Student: Which surface of the target, large ribosomal subunit protein uL14c, does this antibody Fv cover?

Target sequence: MIQPQTHLNVADNSGARELMCIRIIGASNRRYANIGDIVVAVIKEAIPNNNMTLERSEVIRAVIVRTRKELKRDNGMIIQYDDNAAVIIDQKRNPIGTRIFGAIAEELRDLNFTKIVSLAPDVL

Starting design: VH: QVQLVQSGAEVKKPGASVKVSCKAFGYTSTRQNTHWVRQAPGQGLEWVGWINPDNGGTNYAQKFQGRVTMTRDTSISTAYMELSRLRSDDTAVYYCARIGNGNFGLTIWGQGTMVTVSS VL: DIQMTQSPSSVSASVGDRVTIACRASESIKISLNWYQQRPGKAPQLLIYALDNLQSGVPSRFSGSGSGTDFTLTINSLQPEDFATYYCQQYFSDSWTFGGGTKLEIK

Predicted complex (target, then binder):
């Protein structure tokens, strides 16, 4: 389950490698973030990339694209990913990387993260 | 606001080198790469490469590998692009530019430096 | 390097017209496309980034669309100040490339 202090893998080529969740953005009083939720997170590890140098301790926004928690779909399917992963976004919800690594949840399409979906190699 | 100011026009002979400077004024993030883009007279834009002002890392377009060297001097907020073994088709306006915060577009441009290569 | 091909190379249109400018990539760049405007004698200005996001201060008559290899810049209700050359640019790869440009002339 993803909550404050949960560590997240970065699923894009933004230069950040690992995040720690600080809080969940939204009108909800939920204690856990799910697929498609936006979190405020701090960068725990980073390397330079082509367009900006993200650094350790920077605070950024990211959208949850994979979770270890089971996802139950309306058709009865259960989906579970091997990690908790996020994609870094700007204030307009644009991905700041140009590529996404690994699979991401199909639900992101219905939640209007179409740009992120378009960058992913696999959508499950 | 950030402003980029470039060195003045240069006239060079074929085979020589040229070094163009790009000084940043105003508040700026040291993490943002300085890009170089050139434009031959009456022609389109051509990306040359970038330099990271923080760590000095570079990335050059394949066309310029082996002829271009980018450096920076953080103490005076200045980036440099040096192009060697000049040819007449290197005649162009050379721009420095920086990306906008949180996107991949070049939003801040220098005024351009005309480099003329003629015998 | 990813080649970016713009068409037409020039276009003439009247104030109030709707103009489209095409940009084609030699391989998929997904959504990683910018558009720049360059007025004569001036440095380029970012117009649209990340496919369809208007840069701050850019009028809403400009829009970007497309995906993969085929992209379009659209100007609705052309204004006299839109006389300029327009460039697409991919940032999908580590080696950026621009299109050859489209010169827009206003009759």
């Amino acid at each position: 389950m993803i909550q404050p202090q949960t560590h997240l893998n970065v699923a894009d080529n933004s230069g950040a490698r690992e995040l720690m969740c600080i809080r969940i953005i939204g009108a909800s009083n939920r204690r856990y973030a799910n697929i498609g939720d936006i979190v405020v997170a701090v960068i725990k590890e980073a390397i330079p990339n082509n367009n900006m140098t993200l650094e350790r301790s920077e605070v950024i926004r990211a959208v949850i694209v994979r979770t270890r928690k089971e996802l139950k779909r309306d058709n009865g399917m259960i989906i579970q990913y091997d990690d908790n992963a996020a994609v870094i976004i700007d204030q307009k919800r644009n991905p700041i990387g140009t590529r996404i690594f690994g699979a991401i949840a199909e639900e992101l399409r219905d939640l209007n993260f179409t740009k992120i979906v378009s960058l992913a190699p696999d959508v499950l | 606001q950030v402003q980029l100011v470039q060195s003045g026009a240069e006239v060079k002979k074929p085979g020589a080198s040229v070094k163009v400077s790009c000084k940043a004024f105003g508040y700026t993030s040291t993490r943002q790469n300085t890009h170089w883009v050139r434009q031959a007279p009456g022609q389109g834009l051509e990306w040359v490469g970038w330099i990271n002002p923080d760590n000095g890392g570079t990335n050059y377009a394949q066309k310029f590998q082996g002829r271009v060297t980018m450096t920076r001097d953080t103490s005076i907020s200045t980036a440099y692009m040096e192009l060697s073994r000049l040819r007449s088709d290197d005649t162009a306006v050379y721009y420095c530019a920086r990306i906008g915060n949180g996107n991949f577009g070049l939003t801040i441009w220098g005024q351009g430096t005309m480099v003329t290569v003629s015998s | 390097d990813i080649q970016m091909t713009q068409s037409p190379s020039s276009v003439s249109a009247s104030v109030g017209d709707r103009v489209t400018i095409a940009c084609r990539a030699s391989e998929s760049i997904k959504i990683s496309l910018n558009w720049y405007q360059q007025r004569p004698g001036k440095a380029p200005q970012l117009l649209i980034y990340a496919l369809d996001n208007l840069q701050s201060g850019v009028p809403s008559r400009f829009s970007g669309s497309g995906s993969g290899t085929d992209f379009t810049l659209t100007i609705n209700s052309l204004q006299p100040e839109d006389f300029a050359t327009y460039y697409c640019q991919q940032y999908f790869s580590d080696s950026w490339t621009f299109g050859g440009g489209t010169k827009l002339e206003i009759k």

Tutor: Mostly loops. One target stretch runs from N49 to E55, another from D90 to R99, and the helical residues K115 and L119 complete the main patch. Numbering is sequential along each chain, and antibody residues are marked heavy or light. All structures and binding changes here are computed predictions, with nothing measured at the bench.

Student: The starting design is our reference. What about heavy G102Y with light F92L/S93G/D94E? Heavy G102 grazes target M52, and light S93 and D94 graze target N50. Light F92 rests against target R99, its backbone hydrogen-bonding to T98.

Tutor: This mutant is expected to be a much weaker binder. It has no reliable pose, and no single substitution can be blamed.

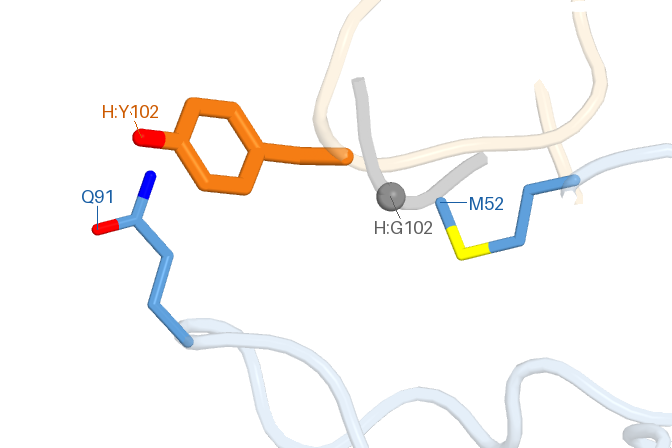
Heavy G102Y is overlaid on the reference pose near target M52 and Q91, with the old residue gray, the new orange and the target blue. Dashes in these pictures mark polar contacts in a single prediction; the text goes by what most predictions agree on, which may be fewer bonds.

Student: Light W96, in CDR-L3, lies against target N51. What does W96N do?

Tutor: It is predicted to weaken binding. The new contacts are uncertain, but a small amide probably cannot replace the broad indole surface.

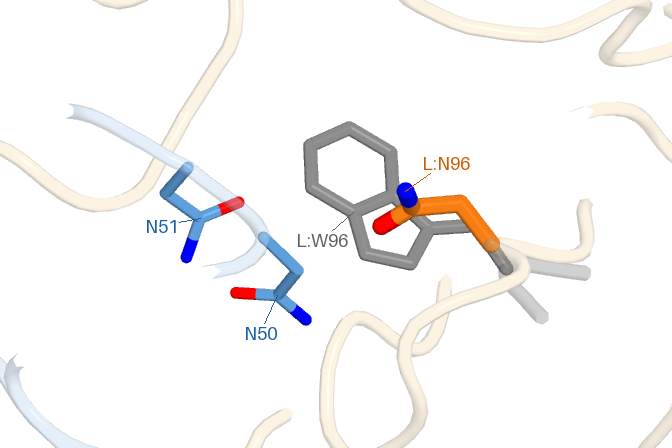
Light W96N is shown with target N50 and N51.

Student: And heavy D54Y with light K30F/A50Y/S93L? Heavy D54 sits near the like-charged target E55. Light K30 touches target L119 and hydrogen-bonds to its backbone, light A50's backbone bonds to target K115, and light S93 skims target N50.

Tutor: That combination is predicted to bind far more weakly, with no dependable placement. Tyrosine at light 50 might crowd the interface, though its effect isn't isolated.

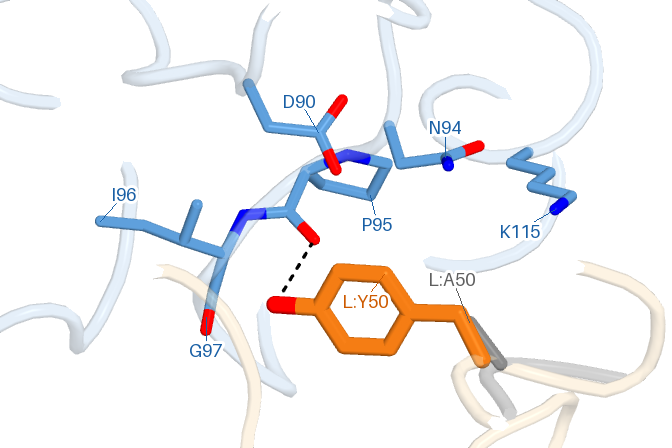
Light A50Y appears among target D90, N94, I96 and K115.

Student: In CDR-L2, light N53 hydrogen-bonds to target N94. How does N53P fare?

Tutor: It is predicted to weaken binding greatly. Proline cannot supply that side-chain hydrogen bond, and its ring may distort the loop.

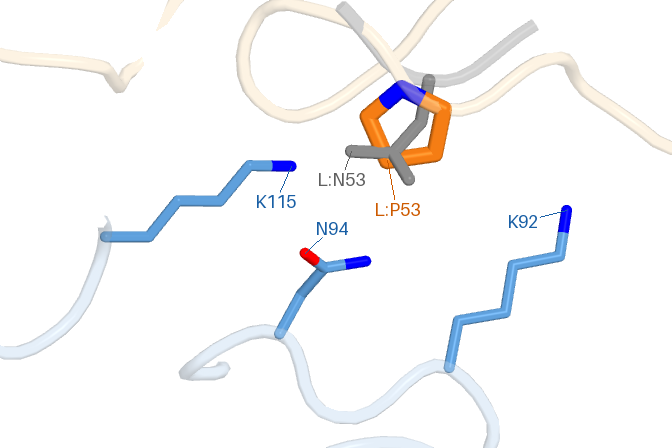
Light N53P is shown with target K92, N94 and K115.

Student: What of heavy R31L/G102R with light Y91V/F92N? Heavy R31 touches target T53 and E55, its backbone bonding to T53, and heavy G102 grazes target M52. Light Y91 meets target T98, while light F92 meets both T98 and R99.

Tutor: The mutant is expected to be a far weaker binder. Its pose is unresolved, and contacts with either target stretch could be suffering.

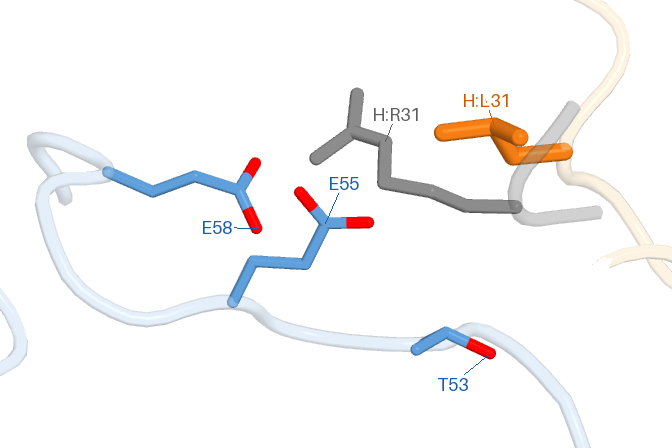
Heavy R31L is overlaid on the reference pose near target T53, E55 and E58.

Student: Suppose heavy R31L comes alone, changing only that CDR-H1 contact with target T53 and E55?

Tutor: By itself it is predicted to weaken binding sharply. Leucine is shorter and uncharged, presumably a poor match for this polar, acidic patch.

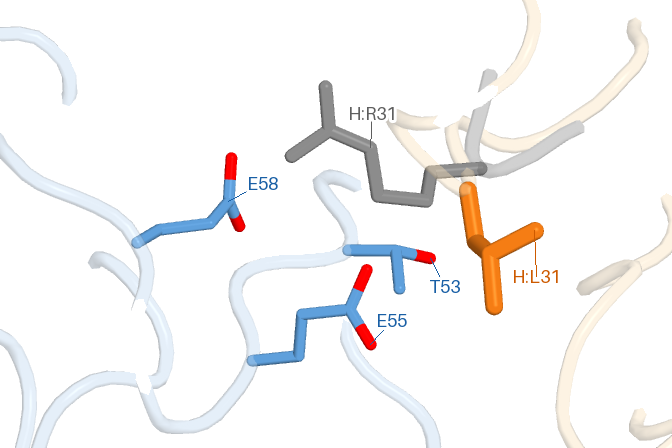
Heavy R31L is shown with target T53, E55 and E58.

Student: Returning to light W96 against target N51, what about W96D?

Tutor: This mutant is predicted to bind much more weakly. Both small replacements lose the ring, and partly burying a charge may explain why aspartate costs more than asparagine.

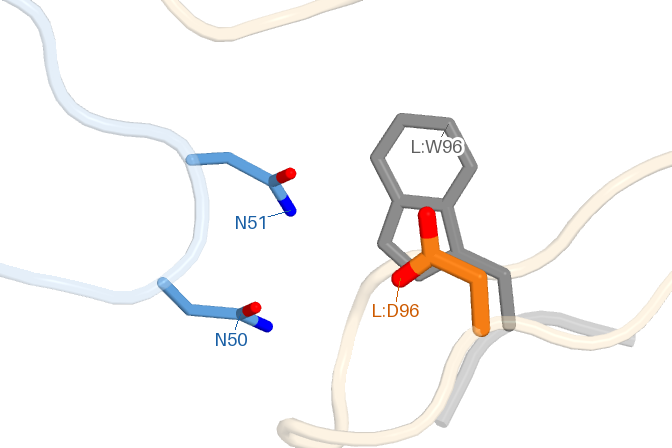
Light W96D appears beside target N50 and N51.

Student: Light D94 only brushes target N50. What happens with D94S?

Tutor: It is predicted to weaken binding severely. So faint a contact doesn't explain the loss.

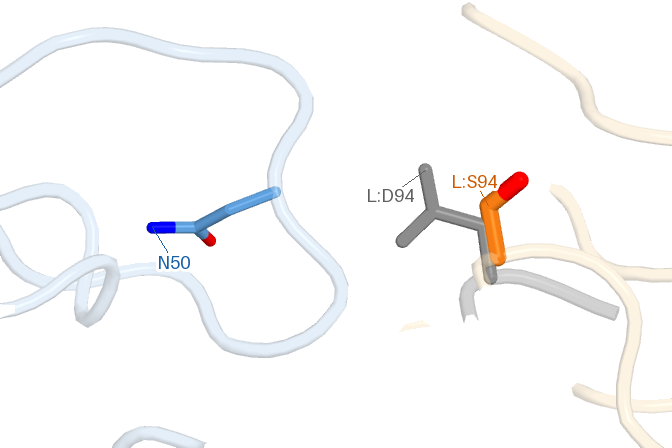
Light D94S is shown with target N50.

Student: How about light N53T, replacing the asparagine that bonds to target N94?

Tutor: That mutant is expected to be a much stronger binder, and it becomes the reference. Threonine keeps the bond to target N94, adds one to K115 and nestles against K92. Light A50 also settles against target N94. Unlike proline, threonine offers a hydroxyl beside a methyl group, which probably lets it bond and pack at once.

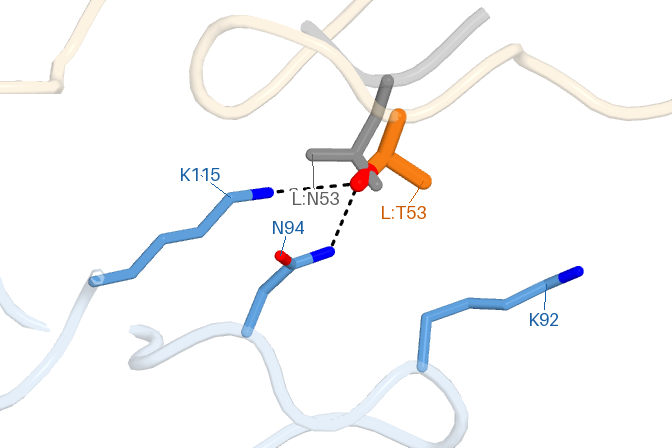
Light N53T appears among target K92, N94 and K115.

Student: With that carried forward, what does light S32R do? The CDR-L1 serine makes only glancing contact with target T98.

Tutor: It is predicted to weaken binding greatly. No trustworthy pose emerges, but arginine may be too bulky here, or be repelled by target R99.

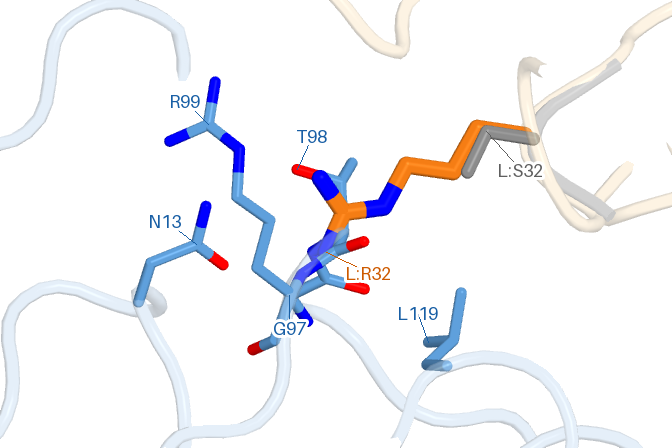
Light S32R is overlaid on the reference pose near target T98, R99 and L119.

Student: Light Y91 presses its ring against target T98. And Y91D?

Tutor: The result is expected to be a much weaker binder. Aspartate likely gives up that packing and puts a charge where water has limited access.

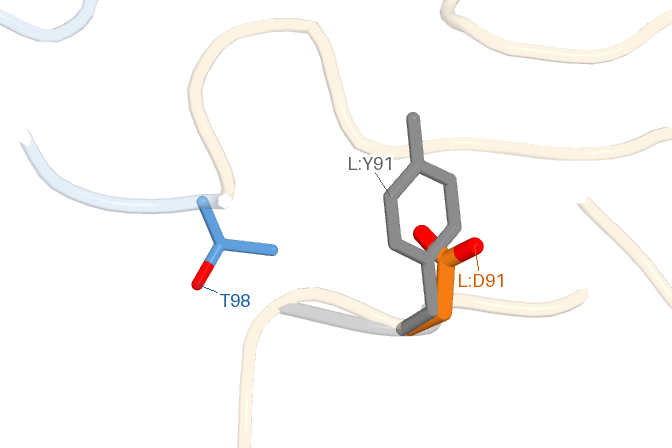
Light Y91D is overlaid on the reference pose beside target T98.

Student: In this reference, heavy R31 touches target T53 and forms a salt bridge with E55. What about R31N?

Tutor: This mutant is predicted to bind far more weakly. Polar asparagine and hydrophobic leucine both fall short, suggesting that arginine's reach and charge matter.

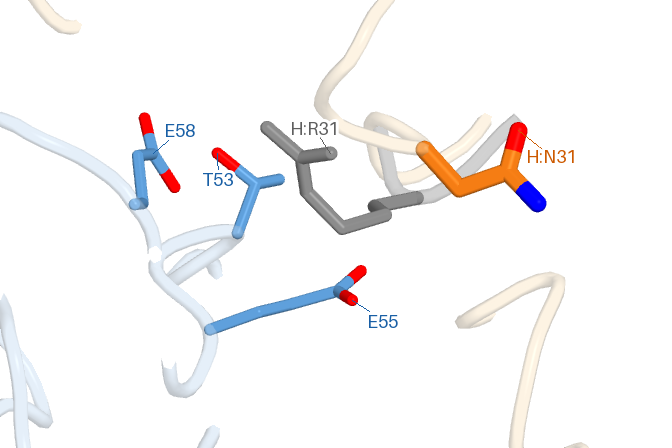
Heavy R31N is shown with target T53, E55 and E58.

Student: Consider heavy R31S/F104L with light Y91D/F92L. Heavy R31 pairs with target E55, heavy F104 covers target M52 and I96, and both light residues contact target T98.

Tutor: Together they are predicted to weaken binding severely. Light Y91D is costly enough alone that we learn little about the others.

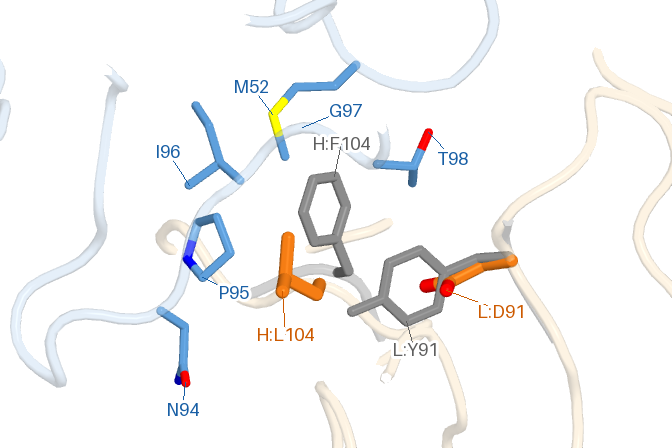
Heavy F104L and light Y91D are overlaid on the reference pose near target M52, I96 and T98.

Student: Heavy D54, in CDR-H2, has no persistent target contact in the reference. What does D54K do?

Tutor: It is predicted to strengthen binding, and this mutant becomes the reference. The lysine forms a salt bridge with target E55, while heavy W50 gains contact with target N49. Reversing the charge probably turns an acidic neighbour into a partner.

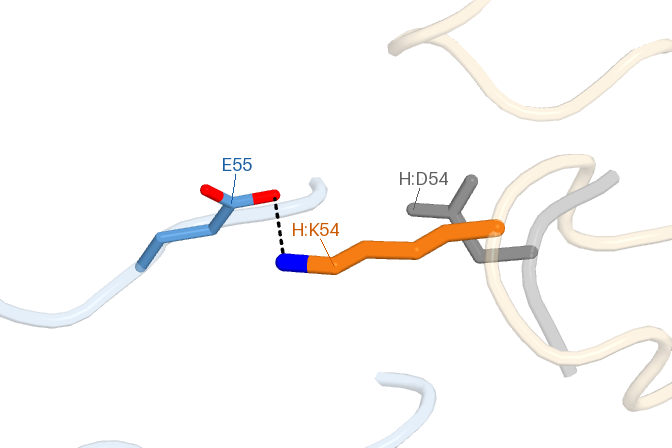
Heavy D54K appears beside target E55.

Student: What about heavy Q32Y/N103Y/F104P with light Y49R? Heavy Q32 and N103 skim target T53 and M52 respectively, and heavy F104 lies against target N51, M52 and I96. Light Y49, in the framework, brushes target D90, K92 and N94.

Tutor: This mutant is predicted to bind more tightly, so all four substitutions enter the reference. Light R49 forms a salt bridge with target D90. Heavy P104 keeps the packing against target M52 and I96, while the new tyrosines make only marginal contacts. The salt bridge plausibly contributes, but the gain belongs to the group.

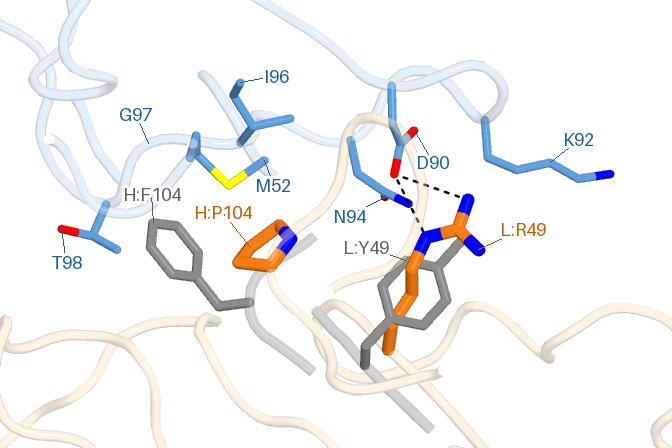
Heavy F104P and light Y49R are shown with target M52, D90, K92, N94 and I96.

Student: And light R49V, at that salt bridge with target D90?

Tutor: It is expected to be a much weaker binder, without a settled pose. Valine has neither the length nor the charge to pair with target D90. That supports a role for arginine, although valine also lacks the earlier tyrosine's bulk.

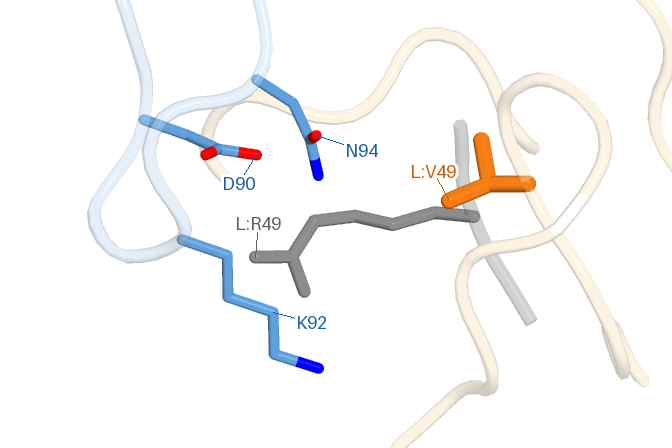
Light R49V appears near target D90, K92 and N94.

Student: Light K30, in CDR-L1, leans on target L119. How does K30Y compare?

Tutor: Predicted binding is about the same, so the reference keeps lysine. Tyrosine also rests on target L119, suggesting that either a ring or lysine's hydrocarbon stem can cover it.

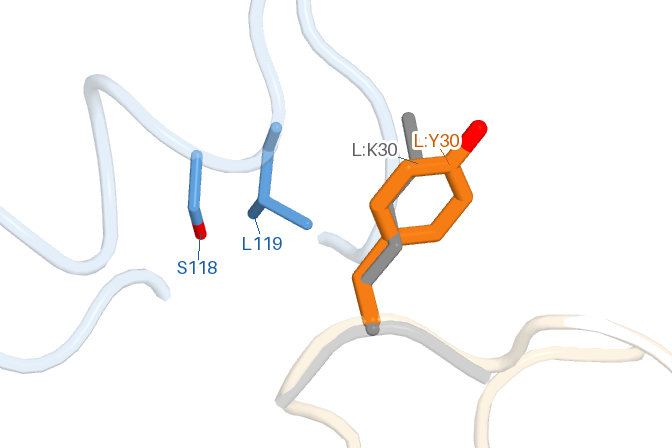
Light K30Y is shown with target S118 and L119.

Student: Which design ranks highest overall?

Tutor: The one carrying heavy Q32Y/D54K/N103Y/F104P and light Y49R/N53T. It is predicted to bind much more tightly than the start, with a confidently modelled interface.

Its sequence: VH: QVQLVQSGAEVKKPGASVKVSCKAFGYTSTRYNTHWVRQAPGQGLEWVGWINPKNGGTNYAQKFQGRVTMTRDTSISTAYMELSRLRSDDTAVYYCARIGNGYPGLTIWGQGTMVTVSS VL: DIQMTQSPSSVSASVGDRVTIACRASESIKISLNWYQQRPGKAPQLLIRALDTLQSGVPSRFSGSGSGTDFTLTINSLQPEDFATYYCQQYFSDSWTFGGGTKLEIK

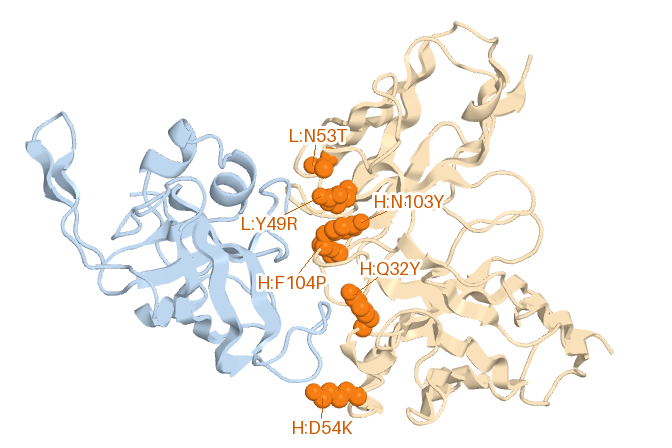
The whole complex shows the target in pale blue and the binder in pale orange, with side chains that differ from the start as orange spheres.

Student: What does this target want from a binder?

Tutor: The predictions favor long, positive side chains facing its acids: heavy R31 and K54 at target E55, and light R49 at target D90. Around target K115, they favor acidic light D52 and small, hydroxyl-bearing light T53, which also bonds to target N94.

Nonpolar packing comes from heavy I99 and P104 on the target's M52 and I96 patch, and light I31 on target L119. Aromatic rings are preferred at light 91, against target T98, and at light 96. Heavy N33, W50, N52 and N55, with light D94, hydrogen-bond to the target's asparagines, N49 to N51.

The predictions argue against shorter, uncharged residues at heavy 31, small polar replacements for those rings, and, in the light chain, arginine at 32, valine at 49, proline at 53 or serine at 94.